# Mutations in a minibinder against a DUF2807 domain-containing protein

The target was a DUF2807 domain-containing protein from Pedobacter sp.

Target sequence: MQSLNATGGSDVYTENTLKSDALYLTASGGSDLKLTLAVKDLSLTVSGGSDAELKGSGENMQATASGGSDIDAFDFAVSNAKVSVTGGSDANVNVSKALEASATGGSDISYKGNAVLKQTSSSKSGDIKRVK

Starting binder sequence: ERARIRVVFDFARLRREGLLRSARASVTFRDVNGRTVPLRAVLRDDGPGLIPSGANRFRVDFDKERDEVVVDFVVDQPSQ

Co-folded model of the target and the binder:
């Protein structure tokens, strides 16, 4: 499987672990994702009040959240991540090697793991912090 | 082994939020010939609509108890 797109308030979840080399996920319009993944490369975009909950593991993640959307991926362990959140959106990520993070527009990024953090932008109210 | 992906359209929530005519989900996968195949589930005025593709790995149910339409996609993946 290469992509999964949910719009218009549809809710999508896996019944077991979805395995892929590269996976592209999009949720918008109040759609929610609840997925268990074993992937190499993940691209995730959530917008318009959509939420994503991820479990499992991966190697590389690129994640974008906007428009009051939330990403909960504390249980989704990756080696490297690039995370951009804006518009009152929040992201929780678990990264072991390298994290590139941008939080703007009243948005927050919380991260677990031992990743080296590179913060690439700032705004009036964006916050990036390591937890536990 | 087969991955099982469930799409749920919750009529009570969608009706309350004014989203009944806009709910969609799609999955793209690679068939045995290496072709990319899209599969879409959409909600229409009279219930679920499904746009057929060359890969018939889906099932559609209406769960009256929960007031939900459920679309199950089954995708081949390595079992080991």
């Amino acid at each position: 499987m290469q992509s999964l797109n949910a719009t218009g308030g549809s809710d999508v979840y896996t019944e077991n672990t979805l395995k892929s080399d590269a996976l592209y996920l999009t949720a918008s319009g109040g759609s929610d994702l609840k997925l268990t993944l074993a992937v190499k490369d993940l691209s995730l975009t959530v917008s318009g009040g959509s939420d994503a909950e991820l479990k499992g593991s991966g190697e590389n993640m690129q994640a974008t959240a906007s428009g009051g959307s939330d990403i909960d991926a504390f249980d989704f362990a990756v080696s490297n991540a690039k995370v951009s959140v804006t518009g009152g959106s929040d992201a929780n990520v678990n990264v072991s090697k390298a994290l590139e993070a941008s939080a703007t527009g009243g948005s927050d990024i919380s991260y677990k793991g031992n990743a080296v953090l590179k913060q690439t932008s700032s705004s009036k109210s964006g916050d990036i912090k390591r937890v536990k | 082994e087969r991955a099982r992906i469930r799409v749920v359209f919750d009529f009570a929530r969608l009706r309350r939020e004014g989203l009944l005519r806009s709910a969609r989900a799609s999955v793209t996968f690679r068939d045995v010939n290496g072709r990319t195949v899209p599969l879409r589930a959409v909600l229409r005025d009279d219930g679920p609509g499904l746009i057929p593709s060359g890969a018939n790995r889906f099932r559609v149910d209406f769960d009256k108890e929960r007031d939900e339409v459920v679309v199950d996609f089954v995708v081949d993946q390595p079992s080991q």

All structures and binding effects described here were computed predictions rather than measurements.

Variant 1. Together, R6F, F9S, S22T and V27L were expected to weaken the complex with the target. Three of the mutations lay in the binder's first two strands, and S22T lay in a loop. Neither the variant nor the starting design could be placed reliably on the target, so contacts offered no explanation. The starting design remained the parent.

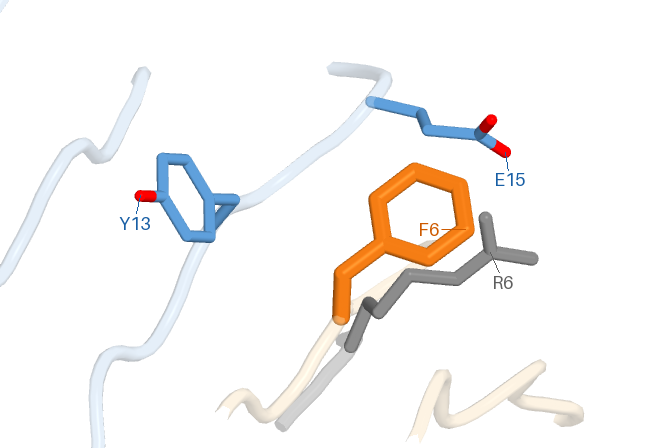
R6F near target Y13 and E15, with the old side chain in gray, the new one in orange and target residues in blue. Dashes in these pictures mark polar contacts in a single prediction; the text follows the consensus of the predictions, so the two can differ.

Variant 2. The binder was modified through R6K, and its predicted affinity held about steady. Lysine preserved a long, positively charged side chain in strand 1, and the binding mode stayed uncertain. The mutation was not kept.

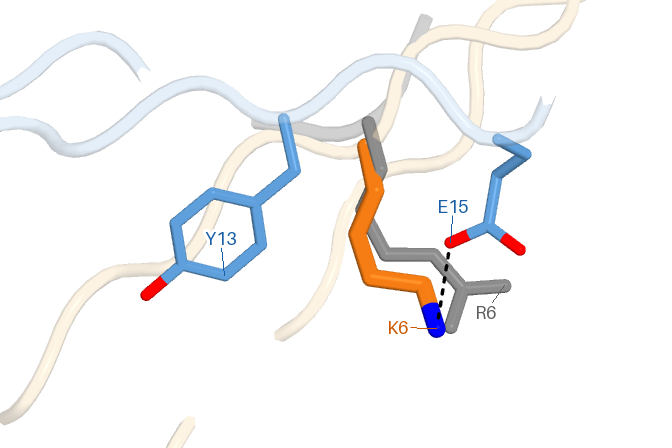
R6K with target Y13 and E15.

Variant 3. With R24E, predicted binding went up. This charge reversal in a loop gave the first well-defined complex, in which the backbone of binder E24 hydrogen-bonded to the backbone of target T7 and to target S10. Neither bond used the glutamate side chain, so they did not reveal whether gaining the acid or losing the arginine mattered more. The variant became the parent.

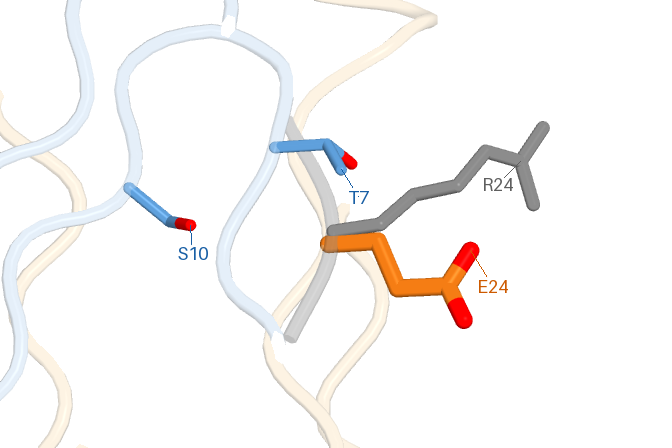
R24E with target T7 and S10.

Variant 4. The combination of R6L, V7R, R13S and E24R was expected to weaken the complex greatly. In the parent, binder R6 (strand 1) and R13 (helix 1) formed salt bridges with target E15 and D11, respectively, while binder V7 rested against target V12. The mutations removed both positive partners, put a charge at a hydrophobic contact and undid R24E. No reliable binding mode remained, although no single mutation could be blamed, and the set was discarded.

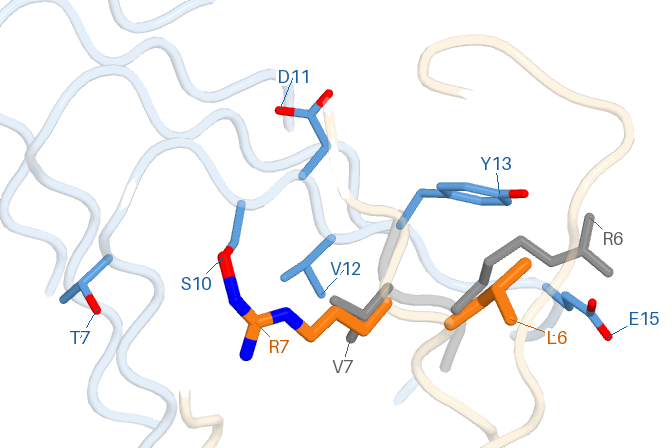
R6L and V7R with target T7, S10, D11, V12, Y13 and E15.

Variant 5. F9A was introduced, and the modelled affinity fell sharply. The phenylalanine in strand 1 had lain against target S10, and with alanine the binder no longer had a well-defined position. The ring probably supplied contact surface, or support for the binder's fold, that a methyl group could not. F9 was retained.

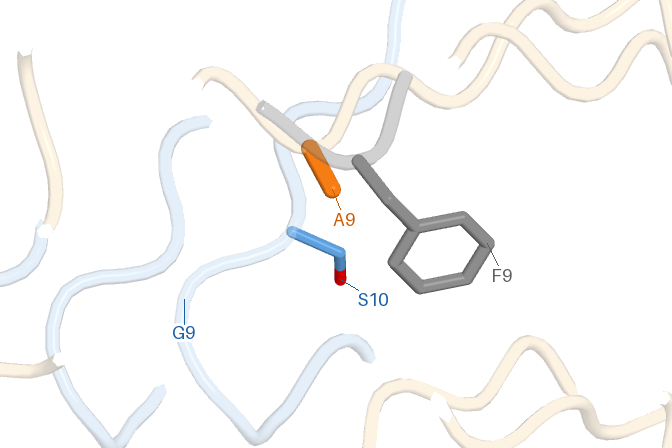
F9A with target G9 and S10.

Variant 6. With V27L, computed binding stayed about where it was. The valine in strand 2 contacted target L4, and the longer leucine also reached target M1. Elsewhere, binder D72 came close to the like-charged target E15, which may have offset the added hydrophobic contact. The parent was unchanged.

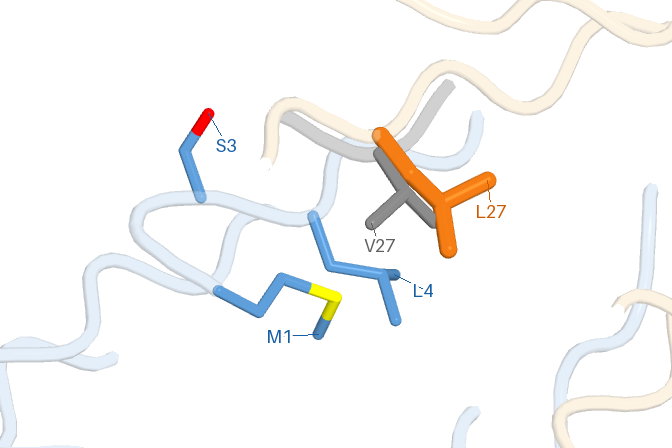
V27L with target M1, S3 and L4.

Variant 7. I5E, V8I, F9I and A25G were jointly predicted to make the complex much weaker. In the parent, binder V8 and F9 lay against target Y13 and S10, respectively, whereas binder I5 and A25 only grazed the target. The variant could not be placed with confidence. A new charge or altered packing in strand 1, or a more flexible loop, could each have contributed. None of the mutations was kept.

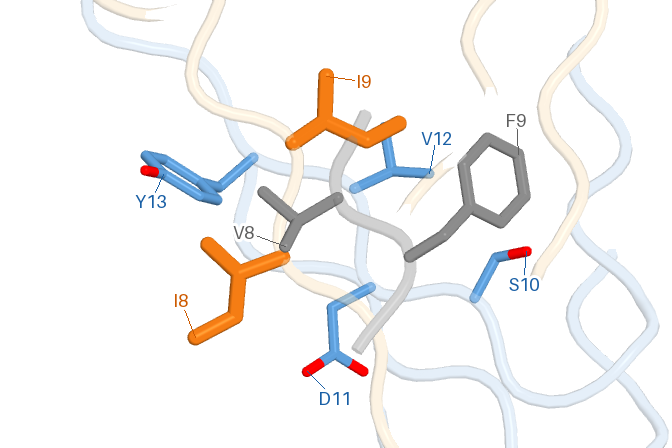
V8I and F9I with target S10, D11, V12 and Y13.

Variant 8. The binder received V8P, and its predicted affinity dropped steeply. Binder V8 had paired with the backbone of target D11 and contacted target Y13, but the variant had no dependable binding mode. Proline lacks an amide hydrogen and fits poorly within a β-strand, so it probably disrupted this pairing. It was discarded.

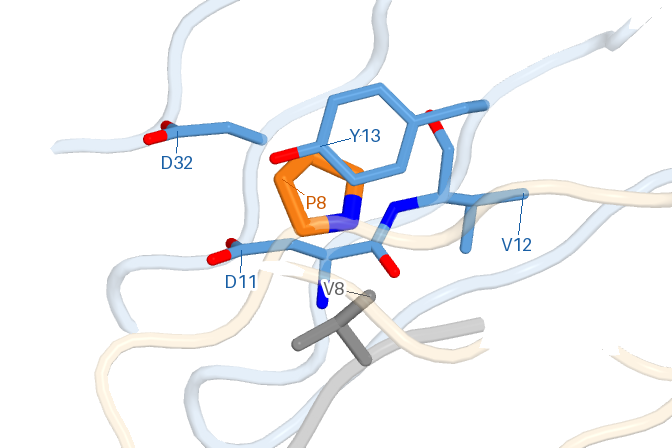
V8P, with the variant laid onto the parent's pose, near target D11, V12, Y13 and D32.

Variant 9. With V8F, predicted binding went down. The decline was smaller than with proline, but the placement on the target again became uncertain. Phenylalanine can form normal backbone hydrogen bonds, which suggested that the position beside target Y13 also favored a compact side chain. Binder V8 was retained.

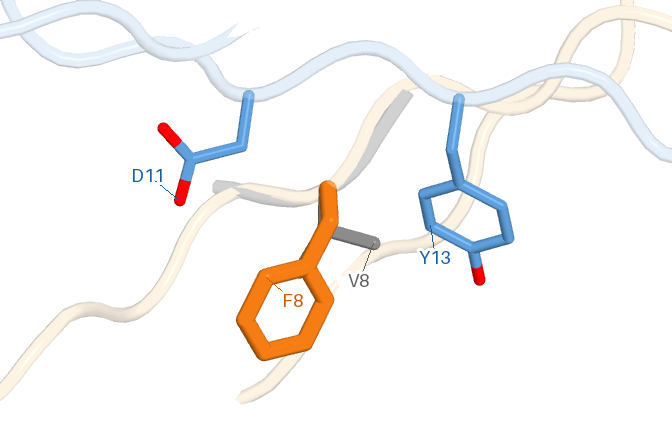
V8F with target D11 and Y13.

Variant 10. Q77N was expected to strengthen the complex. The glutamine, in the binder's C-terminal loop, had hydrogen-bonded to the backbone of target K19. Asparagine bonded to the backbones of both target T17 and K19 and nestled against the latter, while binder P78 gained contact with target K19 and S20. The shorter amide apparently drew the loop closer, outweighing a lost hydrogen bond between binder T28 and target S3. Q77N was carried forward.

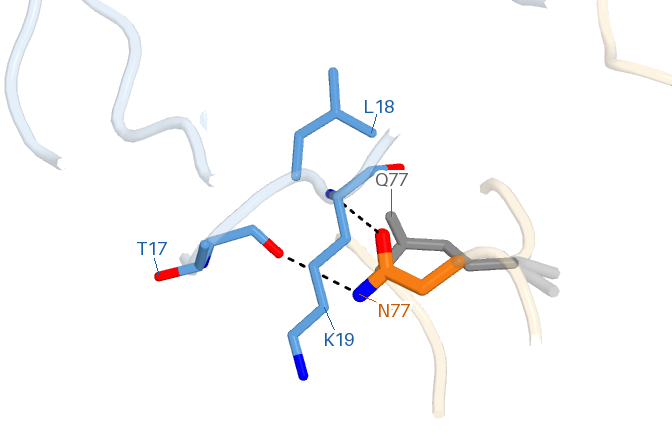
Q77N with target T17, L18 and K19.

Variant 11. The binder was altered by V32L, and its modelled affinity rose. The valine, in the loop after strand 2, had only brushed target M1 and Q2. Leucine lay against that methionine and hydrogen-bonded through its backbone to the glutamine, suggesting that a longer hydrophobic side chain better secured the target's N-terminus. Binder R4 and R30 also gained contacts with target N16 and Q2, respectively. The variant became the parent.

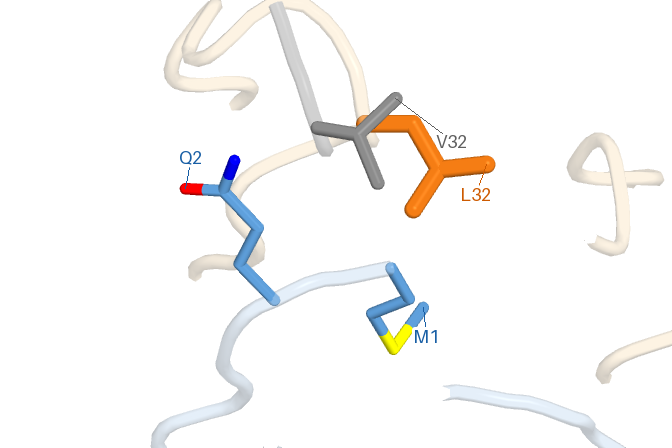
V32L with target M1 and Q2.

Variant 12. With S26L, computed binding decreased. The serine in strand 2 had bonded to target T7 through both backbone and side chain, and to target S10 through its backbone. Leucine kept the backbone pairing with T7 but lost the hydroxyl bond and the link to S10, while binder I5 gained contact with target M1. The lost polar contacts may have accounted for the decline in this parent, which was retained.

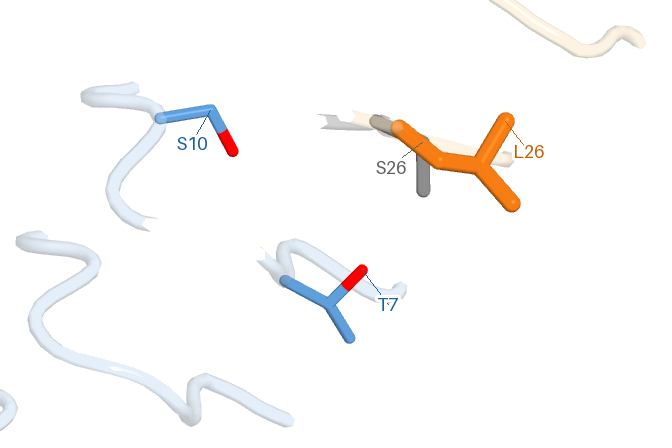
S26L with target T7 and S10.

Variant 13. P38S was predicted to give a stronger complex. Neither residue at this position in strand 3 made a persistent contact with the target, so the interface did not explain the gain. Replacing proline may have allowed a more regular strand within the binder. P38S was carried forward.

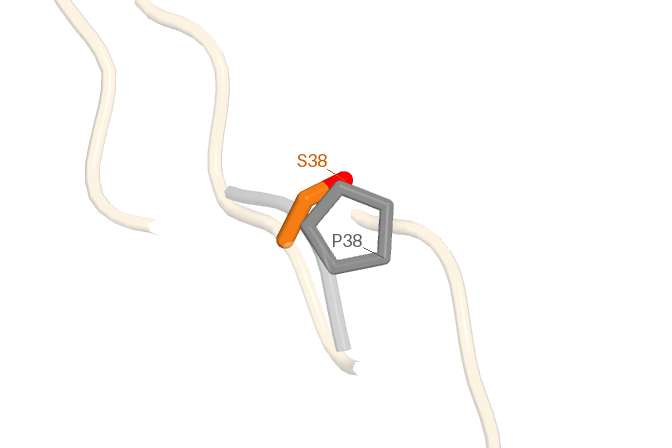
P38S, with no target residue close enough to be drawn.

Variant 14. E1I, R6N, E24R and F29H were introduced together, and the predicted affinity fell sharply. Binder E1 and R6 had formed salt bridges with target K19 and E15, respectively, and binder F29 had covered the hydrophobic target M1 and L4. The variant lacked both bridging charges, carried a more polar ring at position 29 and again reversed R24E. No well-defined complex remained. The individual effects could not be separated, and the set was dropped.

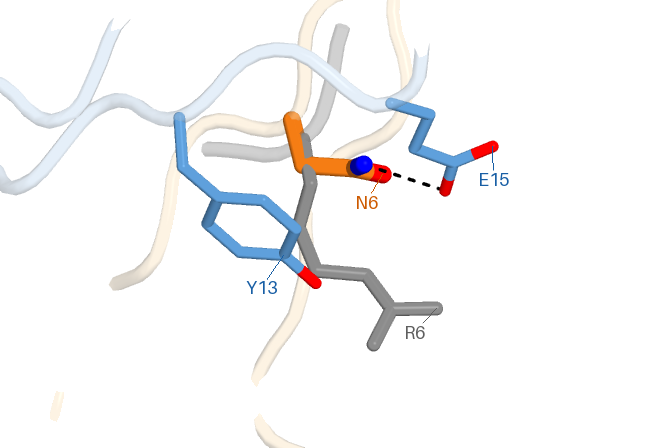
R6N with target Y13 and E15.

Variant 15. With A25V, modelled binding went down markedly. The alanine, in the loop before strand 2, had sat against target G8, whereas valine contacted target L4, A6 and V12. Binder S26 lost its hydrogen bonds to target T7, which instead made new bonds with the backbones of binder S22 and E24. The branched side chain appeared to shift the strand pairing, at a cost that its hydrophobic contacts did not repay. A25 was retained.

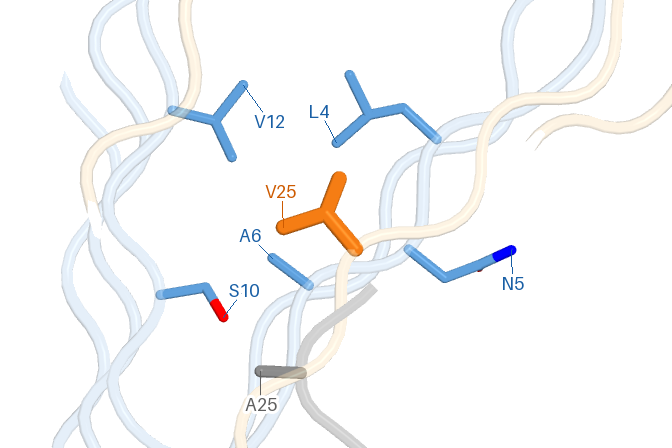
A25V, with the parent laid onto the new pose, near target L4, N5, A6, S10 and V12.

Variant 16. S26L, now in the parent carrying P38S, was expected to weaken the complex greatly. The serine's hydrogen bonds to target T7 and S10 disappeared, and the leucine backbone paired with target N5 instead. This suggested that strand 2 had slipped along the target, which could explain a larger penalty than in variant 12. The variant was discarded.

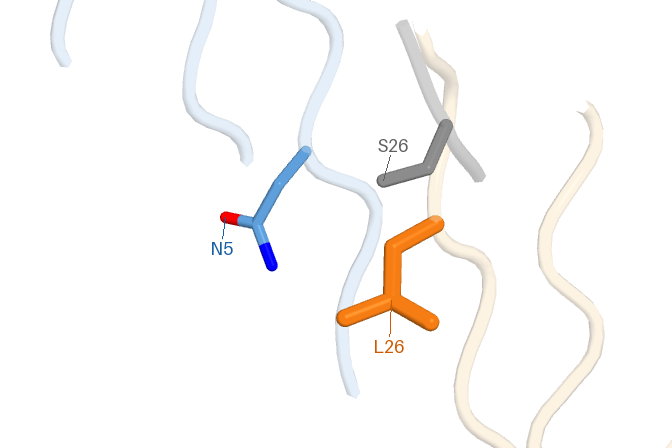
S26L, with the parent laid onto the new pose, near target N5.

Variant 17. The binder was modified through R44K, and its computed affinity fell. Neither side chain at this loop position engaged the target consistently. Elsewhere, binder S26 lost its bonds to target T7 and binder R4 its packing against target N16, although binder I5 gained contact with target L4 and L18, and binder R6 with target E15. How this conservative mutation rearranged the interface was unclear. It was not kept.

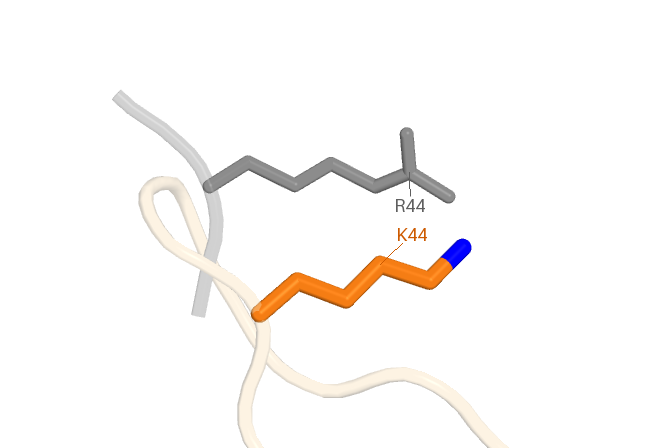
R44K, with the parent laid onto the new pose and no target residue close enough to be drawn.

Variant 18. With D31R, predicted binding dropped steeply. The aspartate in strand 2 had made only glancing contact with target M1 and Q2, and arginine made no lasting contact. Its neighbors lost more: binder R30 no longer paired with target Q2, and binder L32 let go of target M1 and Q2. The charge reversal or added bulk probably unsettled this end of the strand. D31 was retained.

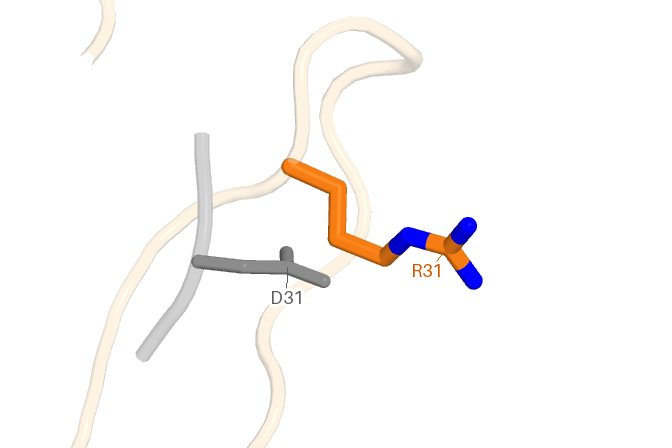
D31R, with the parent laid onto the new pose and no target residue near enough to be shown.

Variant 19. Together, R21E, S26L, E68R and V74E were expected to strengthen the complex. Binder positions 21 (loop), 68 and 74 (strand 6) had no sustained target contact before or after. Binder L26 lacked the serine hydroxyl but kept backbone bonds to both target T7 and S10, and binder P78 regained contact with target S20. Because S26L alone had been unfavorable, the accompanying charge changes may have helped the binder accommodate it, but no single mutation could be credited. All four were kept.

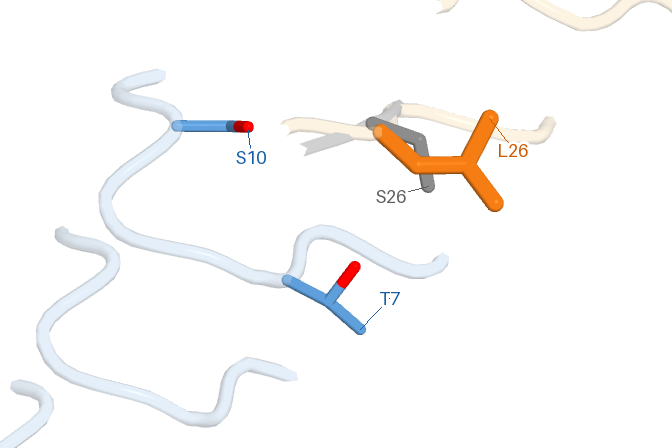
S26L with target T7 and S10.

Variant 19 was the best design overall, with a confidently modelled interface and far better predicted binding than the starting design. It carried R21E, R24E, S26L, V32L, P38S, E68R, V74E and Q77N.

Final binder sequence: ERARIRVVFDFARLRREGLLESAEALVTFRDLNGRTVSLRAVLRDDGPGLIPSGANRFRVDFDKERDRVVVDFEVDNPSQ

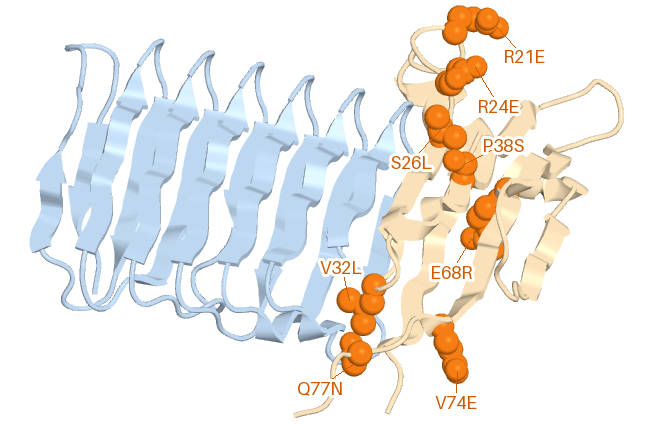
The final complex, with the target in pale blue, the binder in pale orange and side chains that differ from the start as orange spheres.

The predictions favored a binder that paired two strands with the target's N-terminal region. In strand 1, the backbones of binder R4, R6 and V8 bonded to target E15, Y13 and D11. In strand 2, binder L26, T28 and R30 paired with target T7, N5 and Q2/S3. Hydrophobic side chains accompanied this pairing: compact valines at binder positions 7 and 8, an aromatic ring at 9, and binder V27, F29 and L32 over the patch formed by target M1, L4, A6 and V12. Binder E1, R6 and R13 offered complementary charges to target K19, E15 and D11, although no variant isolated these salt bridges. Single mutations supported glutamate over arginine at binder position 24, a small residue at 25, leucine over valine at 32, serine over proline at 38 and a short amide at 77.

The predictions disfavored proline or a bulky ring at binder position 8, truncation at 9, valine at 25, arginine at 31 and lysine at 44. Leucine at 26 was tolerated only alongside other mutations, with its backbone bonds to target T7 and S10 intact. Overall, they favored preserving the register of the paired strands over adding hydrophobic contact at its expense.